# Editing a minibinder against a DUF3467 protein

The target was a DUF3467 domain-containing protein from Phycisphaerales, possibly one domain of a longer chain. Its site combined an exposed strand edge, neighbouring strands and loops, and a stretch near the C-terminus.

Target sequence: MRHERTKGTSMSQAPQPNPQQGGQQMQIRIDESKMHSSYANTIRTSTTADEIILDFGLNLPVQQGPNQPAAMNFQVGSRVIMNWVGAKRLAMSLSQAVNAFEQRYGEIDLNQKQPKQQG

Starting binder, 89 residues: EIYINFIPLGPSGYSLEELAKIIKELIEKVRKSKDKEEKINLLQQMLMFLAMYKMQAIEEGEEDNEEFKKLKKIFEKFAKENGLKFEVN

Folding the sequences together gives this model.
């Protein structure tokens, strides 16, 4: 059973899941054909009343030579846009994941000031 | 209306004193600039370094850091004058 609606339809492709009679179960197929990996050390957020935009990128110092002010180049690798319901769910899930990690491996130390000076 | 922020994901590699110096240098560049597009770019850089400063100050137990409050106030004035909207933690 296939739809002839568009070009690029699933021709010699894996079969689509059939809905079961009397009930439907969620089935998840992971398609990584559009996946893109990028490293990020900084997120720029842009928010409106309806959504948040997450710009995942690399913030890299640019050396200009002596007596020149420090400069940063922020290179955006990917942009993700979600509505506020999705953003709230992501925030809750990340908090739960971090909490589970800390329960297993100990609290993540965010403090950069180390007690190395005596006195 | 669009509000901008930056969330550092790791340490900056600078001390609080070095971060403050960088922000102060950006303040002077904004004061000297005659180009609005350049000012907006400088202000975004300043916001990024302010985010680094704030996160690091909290991590060092200086959540009520007076230097941060002073520098943030200057940034807020410049941002308002140039139509930059931002989210500040």
């Amino acid at each position: 059973m296939r739809h002839e609606r568009t070009k690029g339809t699933s021709m010699s492709q894996a079969p689509q899941p059939n809905p079961q009679q009397g009930g439907q179960q969620m089935q998840i197929r992971i398609d990584e054909s559009k996946m893109h990996s990028s490293y990020a050390n900084t997120i720029r957020t842009s928010t409106t009343a309806d959504e948040i935009i997450l710009d995942f990128g690399l913030n890299l110092p640019v050396q200009q030579g002596p007596n020149q002010p420090a400069a940063m180049n922020f290179q955006v690798g990917s942009r993700v846009i979600m509505n506020w319901v999705g953003a709230k769910r992501l925030a809750m899930s990340l908090s739960q994941a971090v909490n589970a990690f800390e329960q297993r491996y100990g609290e993540i130390d965010l403090n950069q000031k180390q007690p190395k000076q005596q006195g | 209306e669009i509000y901008i922020n930056f969330i550092p994901l790791g340490p900056s590699g600078y001390s609080l004193e070095e971060l403050a110096k960088i922000i102060k240098e950006l303040i002077e560049k904004v004061r000297k600039s005659k180009d609005k597009e350049e000012k907006i770019n400088l202000l975004q850089q300043m916001l990024m370094f302010l985010a680094m400063y704030k996160m690091q100050a909290i991590e060092e137990g200086e959540e009520d850091n007076e230097e941060f409050k002073k520098l943030k106030k200057i940034f807020e004035k410049f941002a308002k004058e140039n139509g930059l909207k931002f989210e500040v933690n």

The binder's first strand paired with target residues 41–47, while two helices lay against the surrounding surface. Each step edited the incumbent, the best design so far. All structures and binding outcomes here were computed, and none was measured.

## Step 1: Y3V

The predicted call on Y3V was tighter binding, and the edit was kept. Like tyrosine, valine in the first strand hydrogen-bonded backbone to backbone with target Thr47. Its strand preference may have helped, though contacts also shifted elsewhere: binder Leu26 and Gln45 engaged the target's 69–72 segment, while Glu59 lost Leu110 and Asn111.

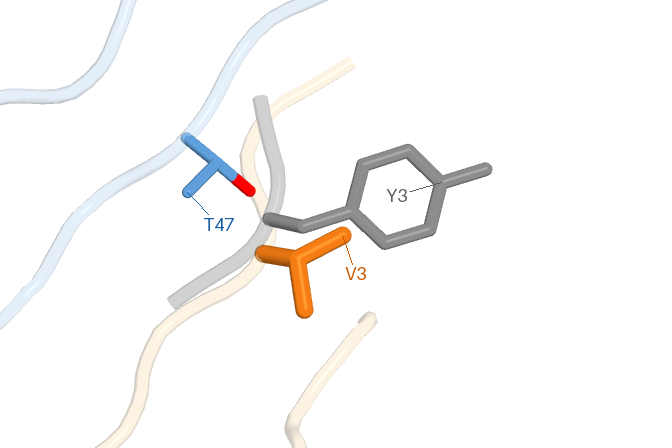
Y3V beside target Thr47, with the old side chain gray, the new one orange and target residues blue. The close-ups each come from a single predicted structure, whose polar contacts are dashed; the text counts only contacts that most of the models share.

## Step 2: E1D

With the E1D variant, modelled binding was about the same, so the incumbent stayed. Either acid at the binder's N-terminus only grazed target Thr47 and Thr48, leaving little to gain or lose.

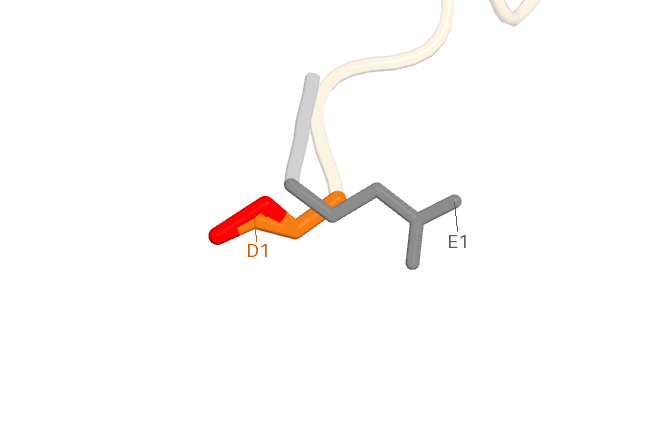
E1D, with no target residue near enough to draw.

## Step 3: G10E

Under G10E, predicted affinity moved upward, giving a new incumbent. Glycine, in the loop after the first strand, had scarcely reached target Asn41. Glutamate packed against Asn41 and Tyr39 and hydrogen-bonded to the latter, plausibly extending the interface past the strand's end.

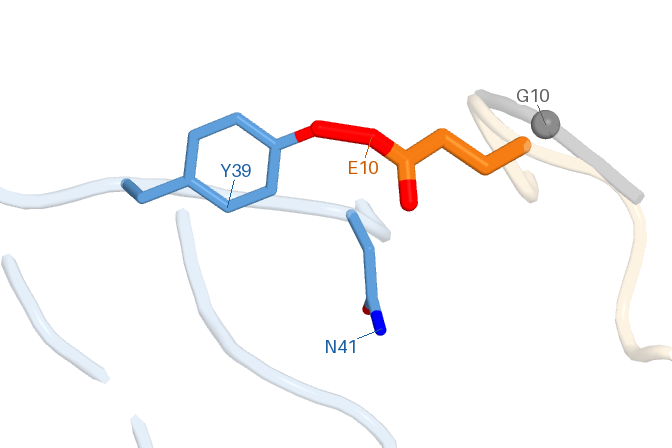
G10E with target Tyr39 and Asn41.

## Step 4: F6H

After F6H, the binder was expected to bind more loosely, and the edit was dropped. Phenylalanine in the first strand had rested against target Arg44 and Phe74; histidine retained only Arg44. Binder Met48 also lost target Thr42, Asn59 and Phe74, suggesting that the smaller, more polar ring loosened a shared pocket.

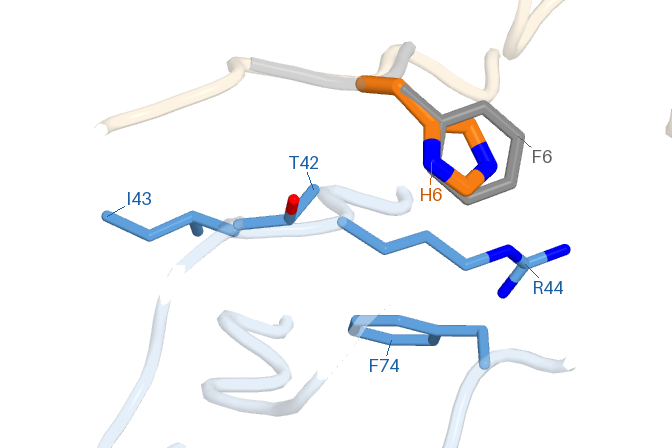
F6H with target Thr42, Ile43, Arg44 and Phe74.

## Step 5: E1H and Q45E

For E1H with Q45E, the predicted call was far worse, and neither was kept. Residue 1 remained peripheral. In the second helix, Gln45 had packed against target Ala71 and hydrogen-bonded to the Met72 backbone; glutamate did neither, and binder Met48 and Phe49 lost contacts too. Removing the amide donor seemed the likelier cause, though the pair could not establish that.

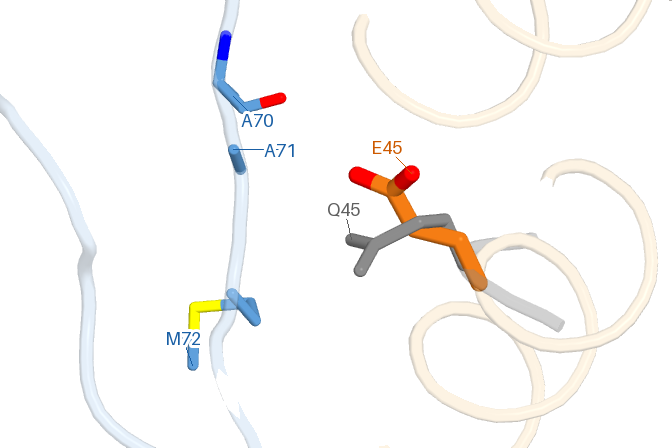
Q45E with target Ala70, Ala71 and Met72.

## Step 6: K29L and I58V

The K29L and I58V variant was predicted to bind about as well as the incumbent, which stayed. Leucine in the first helix met target Pro69, as lysine had. In the second helix, valine largely gave up isoleucine's contact with target Leu110. Either both edits were tolerated or their effects cancelled.

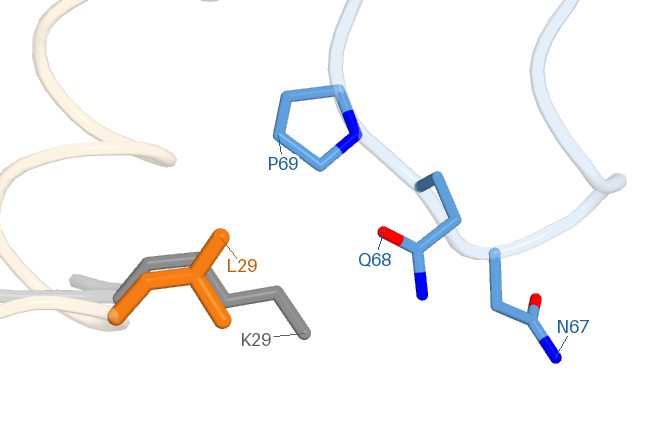
K29L with target Asn67, Gln68 and Pro69.

## Step 7: M52D

Under M52D, computed affinity fell sharply, and methionine was retained. It had reached from the second helix to target Met72, whereas aspartate made no lasting contact. Despite gains along the target strand, binder Ile22, Leu26 and Gln45 lost their packing on target residues 69–71. A short, charged side chain probably suited this nonpolar patch badly.

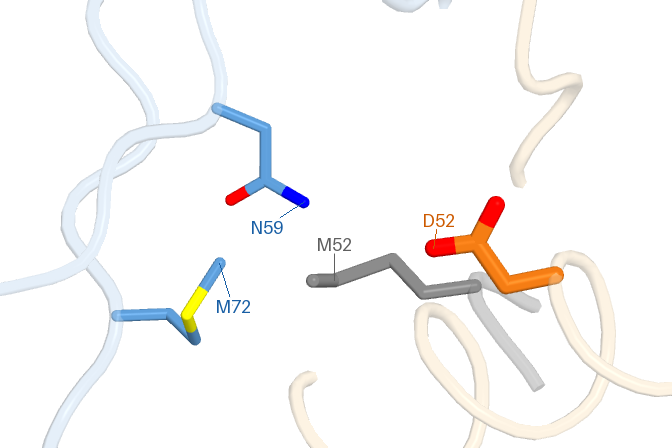
M52D with target Asn59 and Met72.

## Step 8: F49I

After F49I, the binder was predicted to bind much more loosely, and the edit was discarded. Phenylalanine in the second helix had covered target Ala70, Ala71 and Met72; isoleucine only brushed Met72. Binder Leu26 and Gln45 lost their contacts too, as though the ring had positioned the whole target loop.

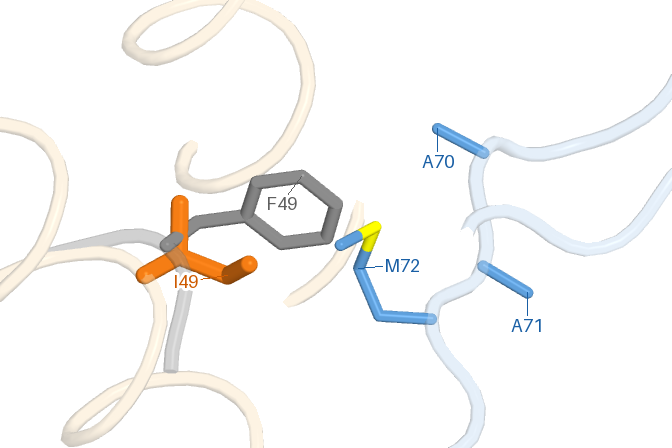
F49I with target Ala70, Ala71 and Met72.

## Step 9: F49L

The modelled call on F49L was far worse, so phenylalanine stayed. Leucine held target Met72 but neither alanine, and binder Leu26 and Gln45 again lost packing. New contacts with target Pro61 and Arg44 did not compensate. Both substitutions suggested that hydrophobicity was insufficient without the ring's breadth.

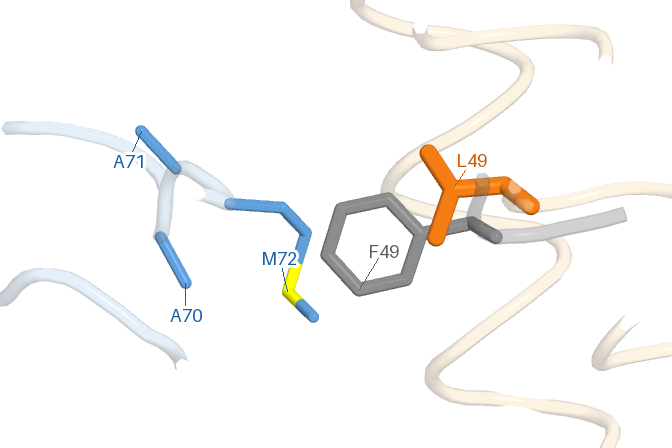
F49L with target Ala70, Ala71 and Met72.

## Step 10: M48N

The M48N variant was predicted to bind better and became the incumbent. Methionine in the second helix had packed against target Thr42, Asn59, Met72 and Phe74. Asparagine traded that for a hydrogen bond to Asn59, while binder Leu9 gained target Ala40 and the Gly61 backbone bonded to target Asn111. A matched polar partner may have suited Asn59 better than nonpolar cover.

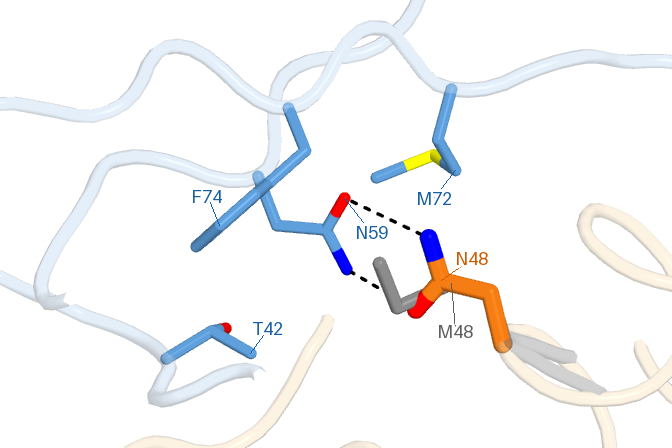
M48N with target Thr42, Asn59, Met72 and Phe74.

## Step 11: Q45L

Under Q45L, predicted affinity dropped steeply, and the incumbent stood. Leucine packed against target Ala71 and Met72 but could not make glutamine's hydrogen bond to the Met72 backbone. Binder Leu26 lost target Pro69 and Phe49 lost Ala71, so packing apparently could not replace that polar anchor.

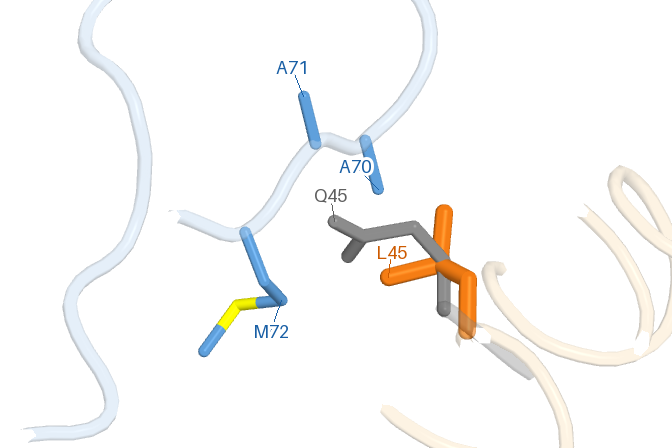
Q45L with target Ala70, Ala71 and Met72.

## Step 12: Q45D

After Q45D, binding was expected to be much looser, and glutamine was retained. Shorter and charged, aspartate kept no stable contact with the target. All three replacements had lost the bond to target Met72, consistent with a need for glutamine's reach and amide donor.

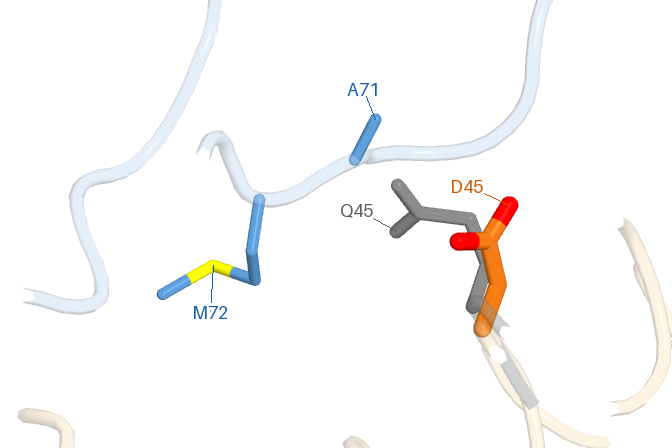
Q45D with target Ala71 and Met72.

## Step 13: P8V

For P8V, the computed call was worse, and proline stayed. Both residues, at the end of the first strand, only skimmed target Asn41 and Thr42. Binder Leu9 lost target Ala40 and Gly61 lost Asn111, although Met52 gained Asn59. Direct contacts did not explain the result; proline's rigidity may have positioned the following loop.

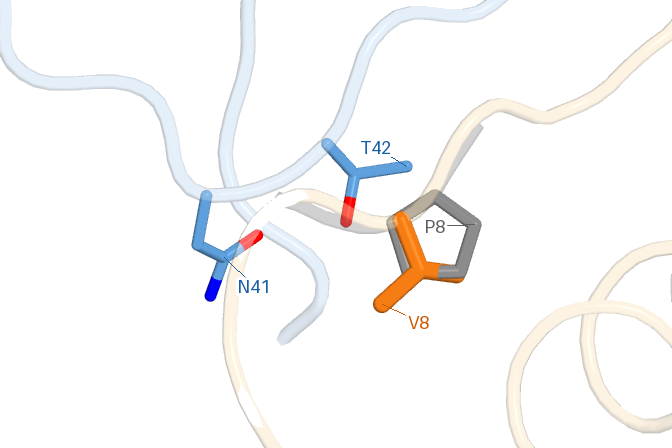
P8V with target Asn41 and Thr42.

## Step 14: E60D

With the E60D variant, predicted binding was about the same, leaving the incumbent in place. Both acids, at the end of the second helix, made only glancing contact with target Asn111 and Lys113. The bond from binder Gly61 to Asn111 disappeared without evident cost.

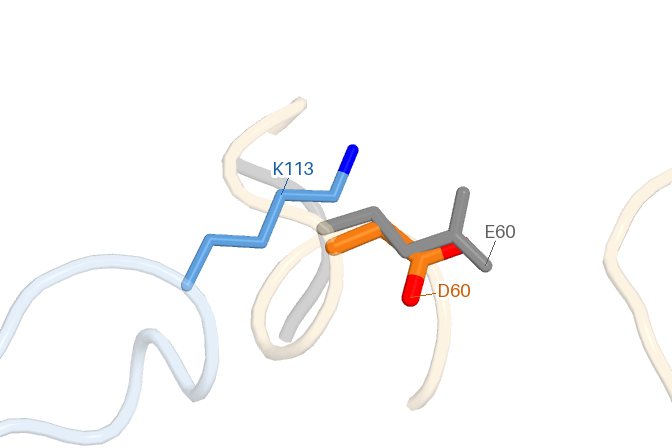
E60D with target Lys113.

## Step 15: L9K

Under L9K, modelled affinity fell drastically, and the edit was rejected. Leucine, just beyond the first strand, had packed along target Ala40, Asn41, Thr42 and Ile43, with a backbone hydrogen bond to Asn41. The lysine variant could not be placed reliably, so its contacts were unknown. Burying a charge there was presumably costly.

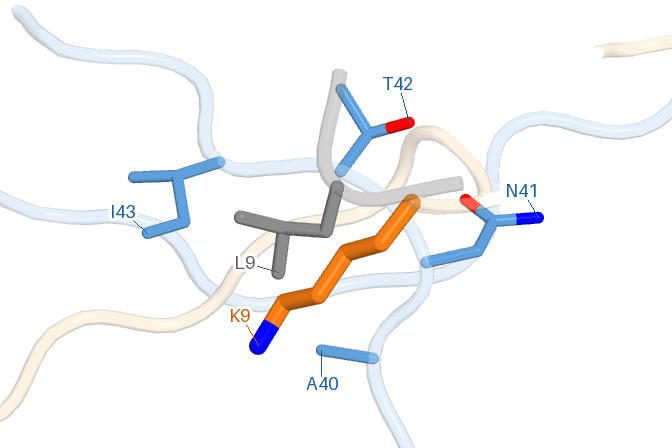
L9K laid onto the earlier design's pose, with target Ala40, Asn41, Thr42 and Ile43.

## Step 16: E25M and M52S

After E25M and M52S, the binder was expected to bind more loosely, and neither was kept. Methionine in the first helix added target Gln68 to glutamate's Pro69 contact, and other contacts appeared nearby, but Ser52 hardly reached target Met72. The loss echoed M52D, although the two edits were not separated.

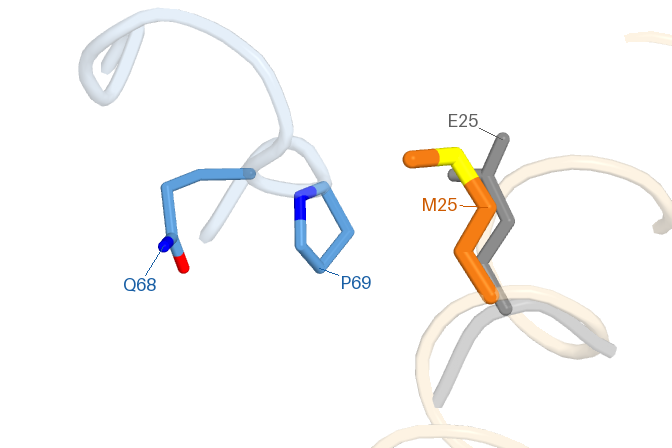
E25M with target Gln68 and Pro69.

## Step 17: F6R

The predicted call on F6R was far worse, so phenylalanine stayed. In this incumbent it packed only against target Arg44. Arginine kept that contact but brought two positive charges together, probably adding repulsion. Along with histidine, it suggested that this position preferred a nonpolar ring.

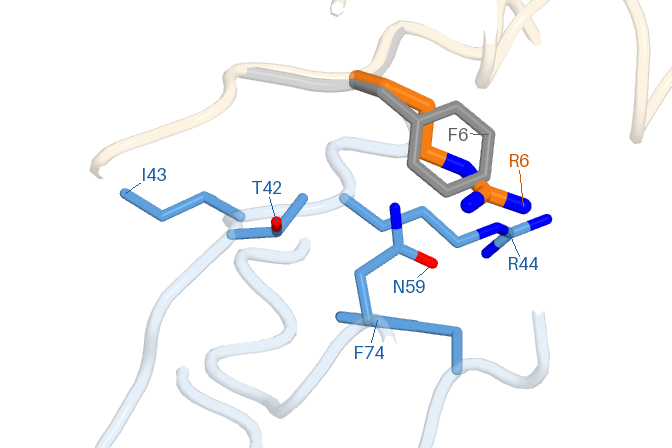
F6R with target Thr42, Ile43, Arg44, Asn59 and Phe74.

## Step 18: I22V and L26F

The I22V and L26F variant was predicted to bind about the same, and the incumbent remained. In the first helix, Val22 largely withdrew from target Ala70, while Phe26 met Ala71 instead of leucine's Pro69. Added bulk at one position may have offset its loss at the other.

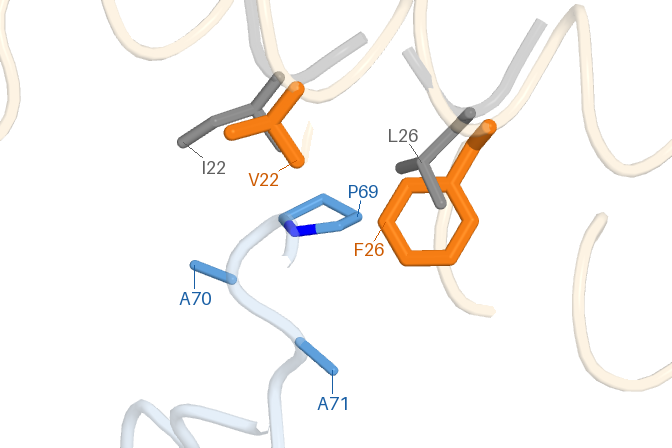
I22V and L26F with target Pro69, Ala70 and Ala71.

## Step 19: Q44E and E59I

Under Q44E and E59I, both in the second helix, predicted affinity moved upward, and both were kept. Binder Glu44 turned glutamine's hydrogen bond with target Arg44 into a salt bridge. Ile59 retained glutamate's packing and backbone bond with target Gln112 but lost the bond to Lys113. Elsewhere, binder Ile4 gained target Ser46 and Gly61 lost Asn111. Charge pairing was a plausible explanation, but neither edit was tested alone.

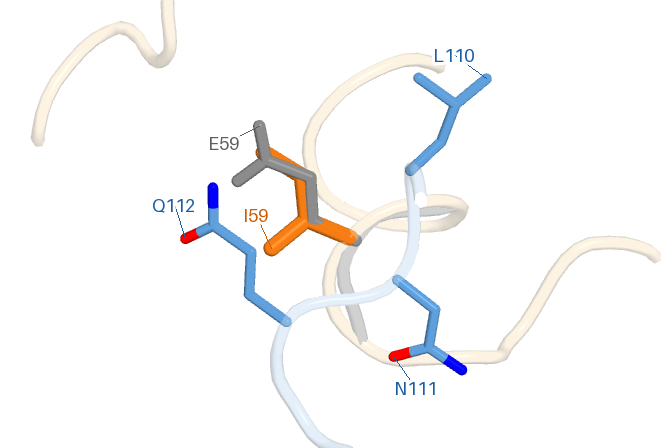
E59I with target Leu110, Asn111 and Gln112.

## The best design

The best design carried Y3V, G10E, M48N, Q44E and E59I. It was predicted to bind far better than the start, with a confidently modelled interface.

Final binder: EIVINFIPLEPSGYSLEELAKIIKELIEKVRKSKDKEEKINLLEQMLNFLAMYKMQAIIEGEEDNEEFKKLKKIFEKFAKENGLKFEVN

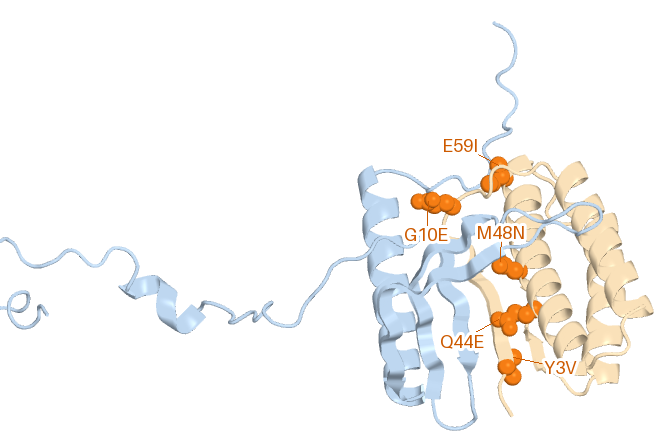
The final complex, with the target pale blue, the binder pale orange and side chains changed from the start as orange spheres.

## What this target wants

The predictions favored a binder strand pairing through residues 3, 5 and 7 with target Thr47, Thr45 and Ile43. Along it they preferred valine at 3, phenylalanine at 6 and proline at 8, followed by nonpolar Leu9 against target residues 40–43 and Glu10 reaching Tyr39.

In the binder's second helix, they favored Gln45 bonding to the target's Met72 backbone, Phe49 spanning Ala70 to Met72, and a long nonpolar residue at 52. Asn48 suited target Asn59, and an acid at 44 plausibly suited target Arg44, though it was tested only alongside Ile59.

Binder positions 1 and 60 tolerated an exchange of acids, and 22, 26, 29 and 58 accepted paired nonpolar substitutions. The predictions argued against positive charge at 6 or 9, an acid or leucine at 45, an aliphatic residue at 49, and a short polar one at 52.